Fitting a nanobody to a patch of mixed charge and grease

How do you bind a surface that is charged and greasy at once? At this site a helix presents an arginine next to a glutamate, with an isoleucine close by and loops of mixed character on either side. A partner has to accommodate both charges and cover the hydrocarbon without stranding polar groups away from water. The site belongs to a PEP-utilising enzyme mobile domain-containing protein from the Patescibacteria group, and our sequence may be just one domain of it.

Here is the target: MQFKGISACPGKASGLVCIINHTDQFAHCTEENIVLLNQVKPNAALAKKVKAILAVHGGVTSHAAIVARENNKPAIVGLSEEILWKIKNGDMVEVDAEKGIVRKID

And here is the starting nanobody: DVQLQASGGGSVQAGGSLRLSCVASQNITDGNDSGWYRQVPGSQRERVALIYRKKKIYAGSVEGRFTISRDNAKNSIYLQMNNLKPEDSAVYYCRAWYGRSYWGQGTQVTVSS

Predicted starting complex, target first:
Amino acid sequence: MQFKGISACPGKASGLVCIINHTDQFAHCTEENIVLLNQVKPNAALAKKVKAILAVHGGVTSHAAIVARENNKPAIVGLSEEILWKIKNGDMVEVDAEKGIVRKID
Amino acid sequence: DVQLQASGGGSVQAGGSLRLSCVASQNITDGNDSGWYRQVPGSQRERVALIYRKKKIYAGSVEGRFTISRDNAKNSIYLQMNNLKPEDSAVYYCRAWYGRSYWGQGTQVTVSS
């Protein structure tokens, strides 16, 4: 199962998904995580901590895209809200941010 | 590898103007998002202005006073700073995107009241 978005910053990463719906949930993510942002603006600290950044909606000038590029962190933006229905916290994913592809590992 | 050279900093009285320049060692095009950032000792670097294609984004504290621009023919990014205030004093850095972010060395801006 895979999802397509817009490449914001190239790179590849694999890890456990950490879904963020509110900024107070940033502490839930660890260095083992790929963060999935549900319309939440990340900060530099979160970007430096996680393996990759995924964002629902947004384009190449969205806040998530800019923060990712400033920190050279692999990132995909513009993902459909569908990913939030099909990916849960702790799911393992592979990110190919250059191709804009997220793949759930079964 | 890309090198960025920032210049144009200096000391001015409040209300004055400065123009910062950043020259890249490789071509800058409209697709290379670029920006100016500033940092005071003990604080995190803050975004001041960003340019991508025709879109310009400014920090609220500088909007209406600062203008970012790009000259692709000169591989240069500029920050025109008008009506400078003491709180604008900082080291200013340029950044440009070439598949990753490259940062210039800082140029000091000091605004005295």

Every structure and binding outcome you will meet comes from computational prediction, and none is a measurement. Numbering runs sequentially along each chain, with no antibody scheme.

At the start, binder D33 in CDR1 forms a salt bridge with target R69. Framework residues Y37 and R47 meet target E70 with a hydrogen bond and a salt bridge, while CDR3's R95 lies against it. R47 and CDR2's L50 cover target I66. Also in CDR2, Y52 rests on target V60 and T61, and K55 hydrogen-bonds to T61. From CDR3, W97 spans target C9, P10 and R69, and S101 hydrogen-bonds to R69 and N72. Each mutant changes the binder and is compared with the best design so far, which I call the reference.

So here's the deal with Y52K: it is predicted to bind the target far worse. The CDR2 tyrosine lays a flat ring over target V60 and T61, and with lysine there the complex has no reliable placement. A thin, charged chain is presumably a poor cover for their methyl groups. We keep the tyrosine.

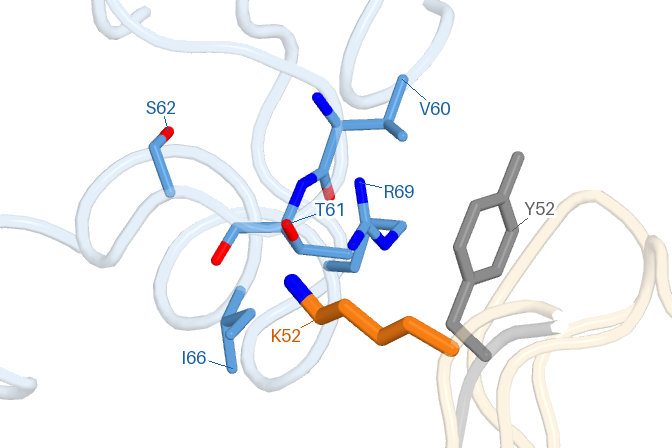
Y52K laid onto the reference pose near target V60, T61, S62, I66 and R69, with the old side chain gray, the new one orange and target residues blue. Each close-up shows one of several predicted models, with close polar atoms joined by dashes; the description keeps to bonds found in a majority of the models.

Introducing Y98I into CDR3 greatly increases the predicted affinity. Neither side chain holds a lasting contact with the target, so the position's own contacts do not explain this. Elsewhere, binder N32 now hydrogen-bonds to and lies against target R69, R100 settles on target N72, and K55 stops packing against T61. Perhaps the branched isoleucine changes how the loop sits. This mutant becomes the reference.

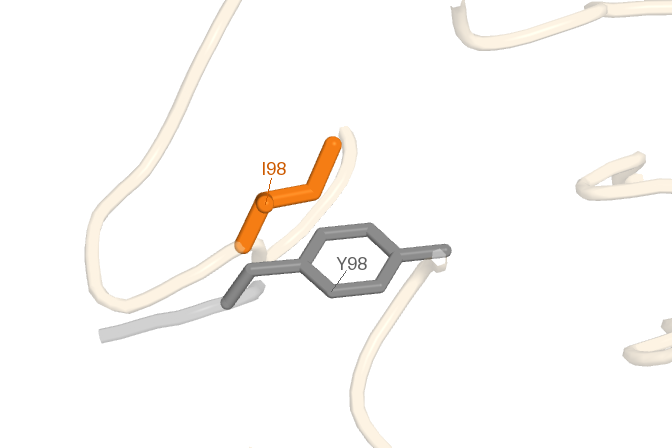
Y98I, with no target residue close enough to draw.

A check on D33S, in CDR1, flags predicted affinity as sharply down. The aspartate pairs with target R69, whereas the serine mutant finds no convincing way to dock. A neutral hydroxyl probably cannot stand in for a carboxylate placed just so against the arginine. The aspartate stays.

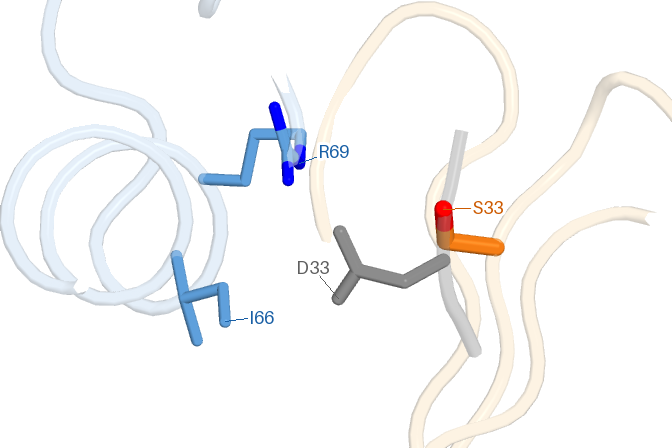
D33S laid onto the reference pose, beside target I66 and R69.

K55L, in CDR2, likely favors complex formation, with a clear gain in the prediction. Lysine hydrogen-bonds to target T61, while leucine only grazes it. Why would giving up a hydrogen bond help? An exposed one often earns little, since water offers the same, and leucine may suit threonine's methyl group while removing a charge. We carry K55L forward alongside Y98I.

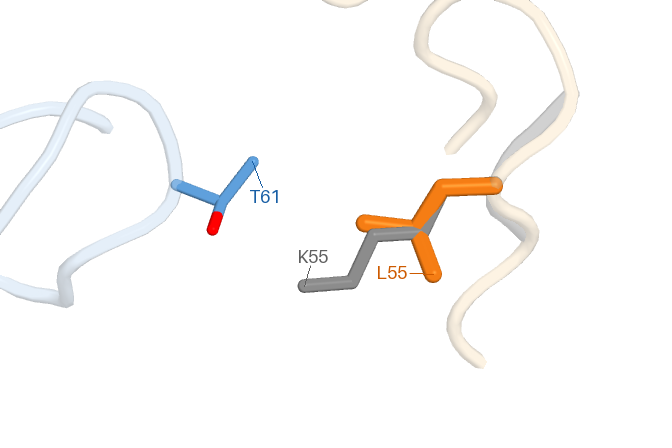
K55L next to target T61.

Consider R95K, in CDR3. Relative to the reference, the computed affinity is greatly lowered. Arginine lies against target E70, and although lysine keeps the positive charge, no dependable pose emerges. The flat, broad guanidinium group seems to provide a fit that charge alone does not, so we retain R95.

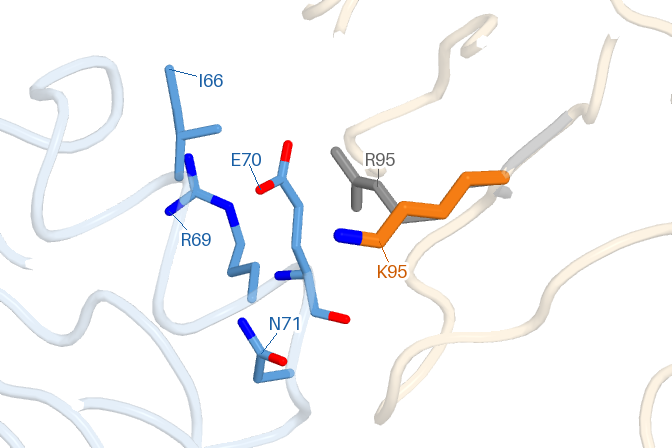
R95K laid onto the reference pose, near target I66, R69, E70 and N71.

For mutant N32G, in CDR1, predicted affinity comes out plainly higher than the reference. Asparagine hydrogen-bonds to target R69 and leans on it, while glycine hardly reaches it. Meanwhile, binder W97 regains its packing on target C9. Glycine may give the loop room or backbone freedom worth more than the lost bond. N32G joins the reference.

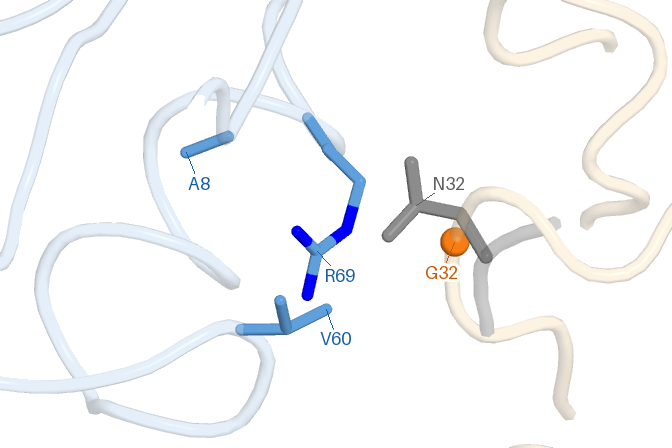
N32G with target A8, V60 and R69.

Here's the deal with Y52S: the modelled binding is far worse. Serine keeps a hydroxyl at this CDR2 position but holds no persistent contact with the target, where tyrosine covers V60 and T61. It is apparently too small to bridge the gap, and we set it aside.

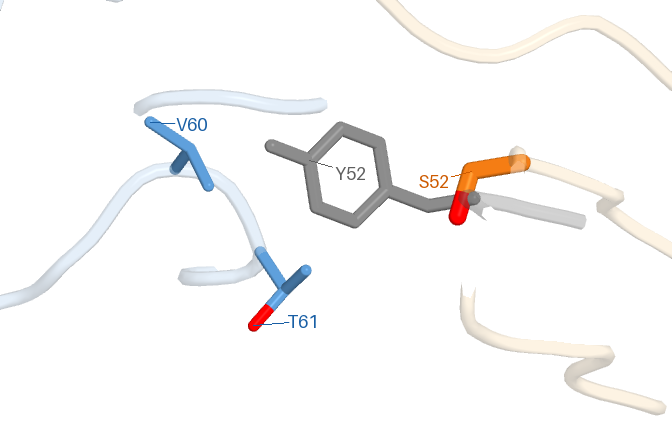
Y52S with target V60 and T61.

Introducing D33A into CDR1 greatly decreases the expected affinity. A methyl group cannot make aspartate's salt bridge to target R69, and the binder's placement becomes uncertain. As with serine, the likely trouble is that the arginine loses its partner. The reference stands.

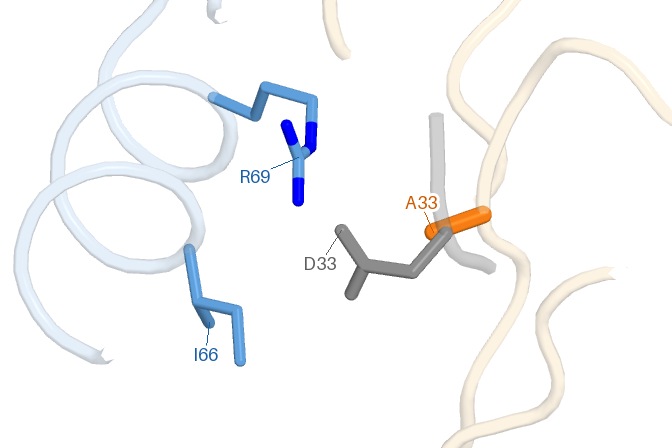
D33A laid onto the reference pose, beside target I66 and R69.

When we check R100D, in CDR3, predicted affinity is flagged as steeply down. Arginine rests on target N72, which the shorter, oppositely charged aspartate scarcely reaches. The changes spread. Binder Y37, L50 and Y52 lose their packing on target E70, I66 and T61 respectively, while Y52 picks up R69 and binder I57 meets T61 and I66. The interface seems to slide into a poorer fit, though we cannot separate length from charge. R100 remains.

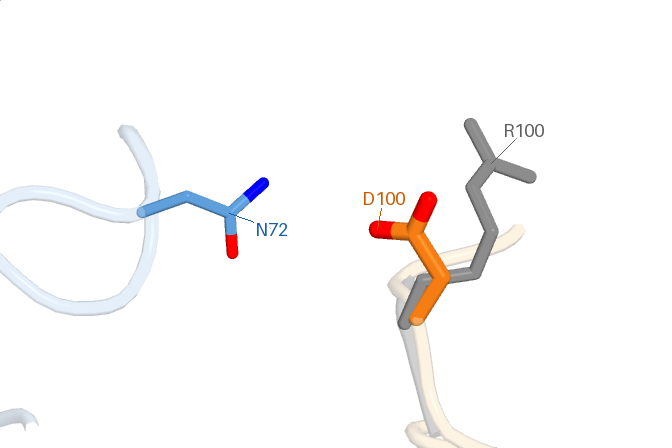
R100D beside target N72, with the earlier binder laid onto the new pose.

D33E, in CDR1, likely disfavors complex formation, and by a wide predicted margin. Glutamate still forms the salt bridge to target R69 and also packs against it, but binder R47 comes off target I66. The extra methylene may force the partners to adjust their spacing. Taken with serine and alanine, this suggests that the position needs both the charge and the length of aspartate, which we keep.

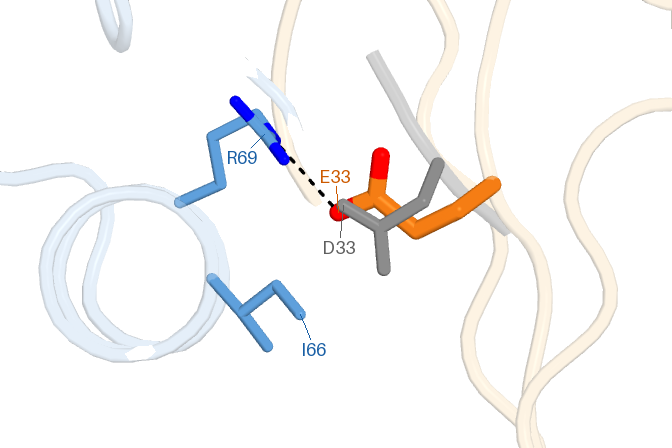
D33E with target I66 and R69.

Now consider G32W, in CDR1. Against the reference, modelled affinity is lowered a great deal. Glycine just brushes target R69, and with tryptophan no trustworthy arrangement appears. An indole can stack on arginine, but here it probably crowds the loop or restricts its backbone. That would fit glycine's advantage over asparagine too. We hold on to glycine.

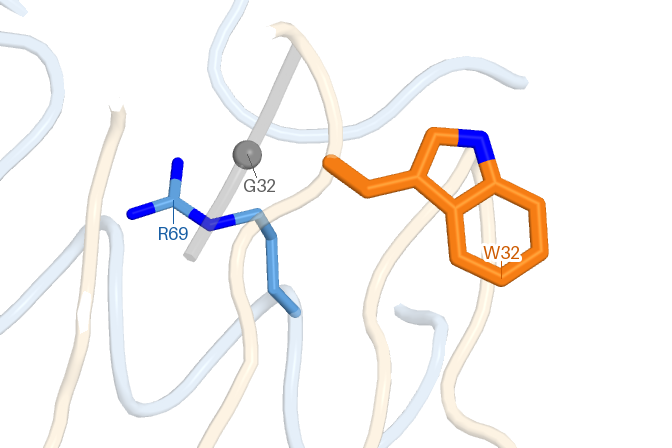
G32W laid onto the reference pose, next to target R69.

Mutant S101R, in CDR3, has a predicted affinity far below that of the reference. Serine hydrogen-bonds to the backbone of target R69, and its own backbone bonds to target N72. With arginine, the docking is unresolved. So close an approach to the end of the target helix probably leaves little space for a long side chain. Serine stays.

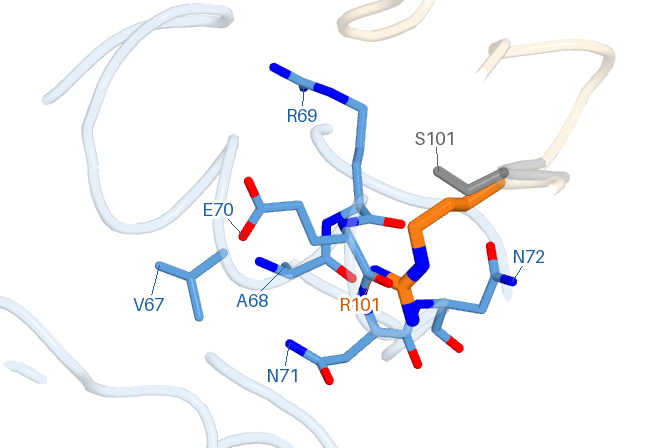
S101R laid onto the reference pose, beside target V67, A68, R69, E70, N71 and N72.

And the deal with Y52F? It is predicted to bind about as well as the reference. Phenylalanine covers target V60 and T61 just as tyrosine does, which suggests that the ring does the work at this CDR2 position and the hydroxyl adds little. With no gain, tyrosine remains.

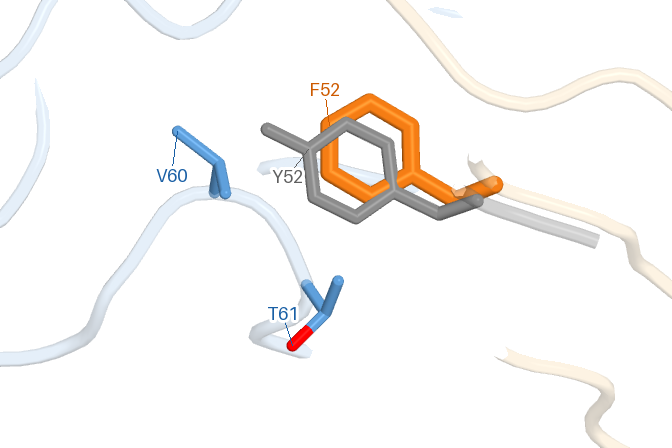
Y52F with target V60 and T61.

Introducing L50P into CDR2 cuts the computed affinity severely. Leucine sits on target I66, a natural match of branched hydrocarbons, and the proline mutant has no credible docked structure. Proline has less reach and lacks a backbone NH, so it could both uncover I66 and distort the strand leading into the loop. We leave L50 in place.

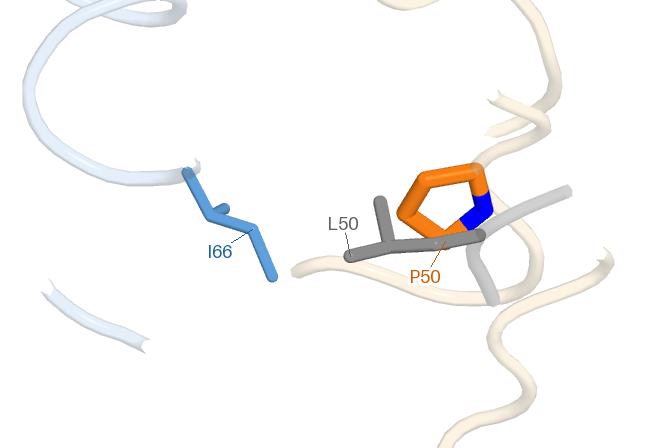
L50P next to target I66.

Checking Y52R, in CDR2, we see predicted affinity flagged far down. The binder adopts a different pose. In place of tyrosine's packing on target V60 and T61, arginine hydrogen-bonds to the backbone of target G78 and lies on S80. New contacts need not mean a better complex, and, like lysine, this cation seems ill suited to the original patch. We do not take it forward.

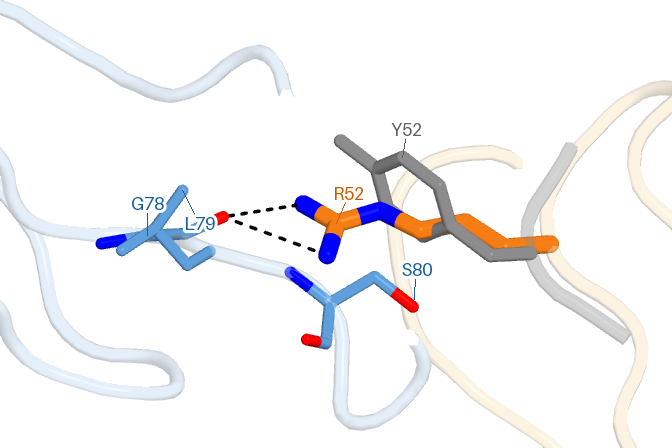
Y52R near target G78, L79 and S80, with the earlier binder laid onto the new pose.

S101Q, in CDR3, likely disfavors complex formation, with a large predicted loss. Serine's hydrogen bonds to target R69 and N72 give way to glancing contact. Binder R95, W97 and R100 also lose their packing on target E70, C9 and N72 respectively. Glutamine can hydrogen-bond but, like arginine, appears too long, perhaps levering CDR3 away. The reference is unchanged.

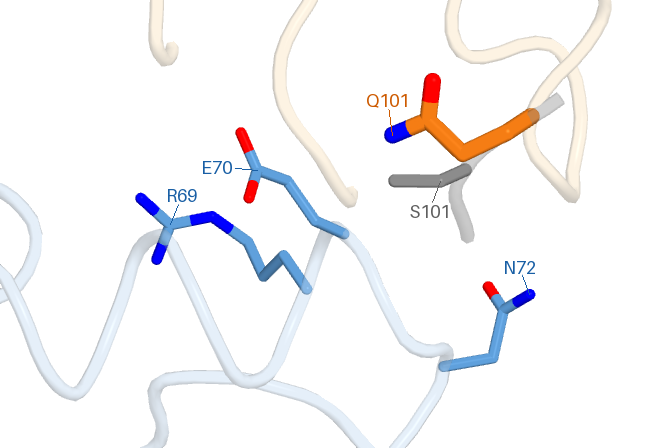
S101Q with target R69, E70 and N72.

Consider R95S, also in CDR3. The expected affinity is lowered substantially. Arginine packs against target E70, whereas serine keeps no regular contact. Binder L55 leaves target T61, W97 leaves C9, and S101 loses its bond to the R69 backbone, while Y52 and I57 pick up R69 and T61. Given the lysine result as well, arginine's shape may help hold the surrounding interface in register. We keep it.

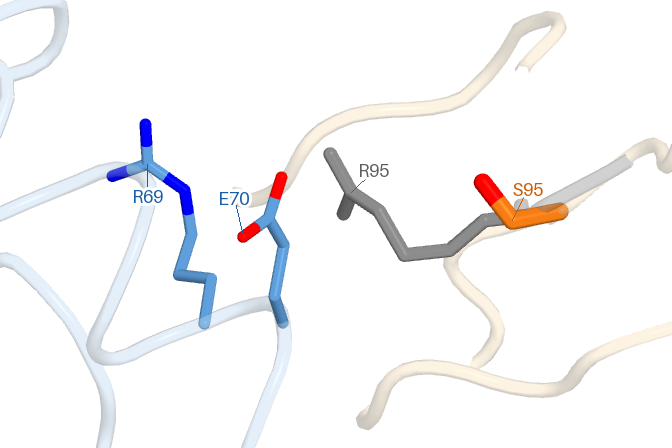
R95S with target R69 and E70.

For mutant W97Y, in CDR3, predicted affinity is much lower than the reference. Tryptophan reaches across target C9, P10 and R69, but tyrosine retains only R69. Its single ring is presumably too small to cover the cysteine and proline as well. Tryptophan stays.

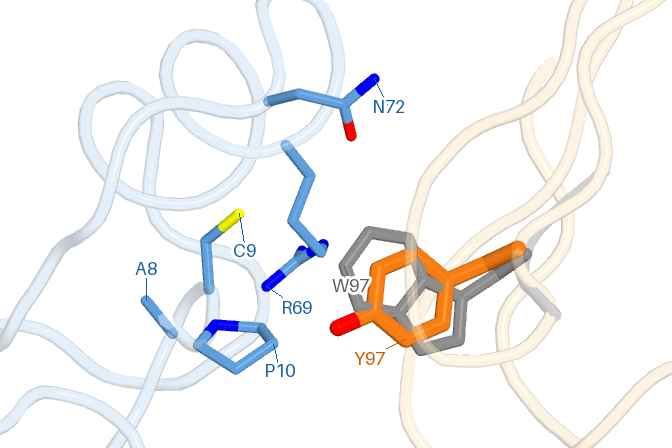
W97Y with target A8, C9, P10, R69 and N72.

The best design overall is therefore N32G/K55L/Y98I, predicted to bind far better than the start, with a confidently modelled interface.

Here is its sequence: DVQLQASGGGSVQAGGSLRLSCVASQNITDGGDSGWYRQVPGSQRERVALIYRKLKIYAGSVEGRFTISRDNAKNSIYLQMNNLKPEDSAVYYCRAWIGRSYWGQGTQVTVSS

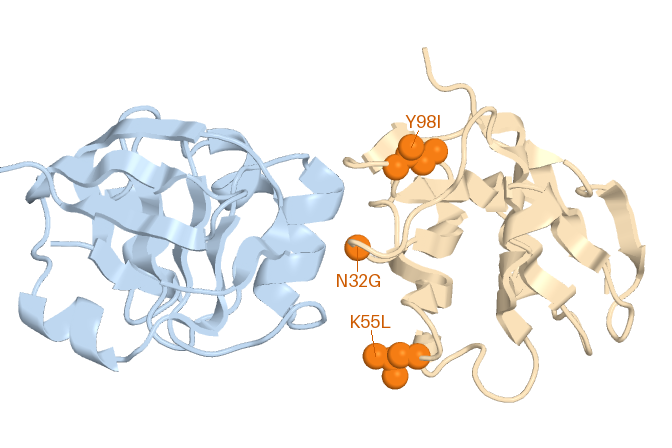
The whole final complex, with the target pale blue, the binder pale orange and side chains that differ from the start as orange spheres.

So what does this target want? The predictions favor a close fit around its helix. Target R69 calls for a short carboxylate at binder position 33 and the broad indole of W97, which also covers target C9 and P10. Target E70 is best served by arginine at binder position 95. It also meets framework Y37, R47 and W103 in the final model, although no mutant tests those. Target I66 suits the hydrocarbon of binder L50, and target V60 and T61 want an aromatic ring at position 52, either tyrosine or phenylalanine. By target N72, the models prefer a small serine at binder position 101 and arginine over aspartate at 100.

The predicted gains lie around that core: glycine at binder position 32, leucine at 55, which ends up against target T61, and isoleucine at 98, which appears to act indirectly. The predictions argue against bulk at 32 or 101, proline at 50, a cation or a small side chain at 52, and an acid at 100. They also warn against trusting a swap because it looks conservative. At positions 33, 95 and 97, keeping the charge or the aromatic character is not enough, and this surface appears to care about size and shape as well.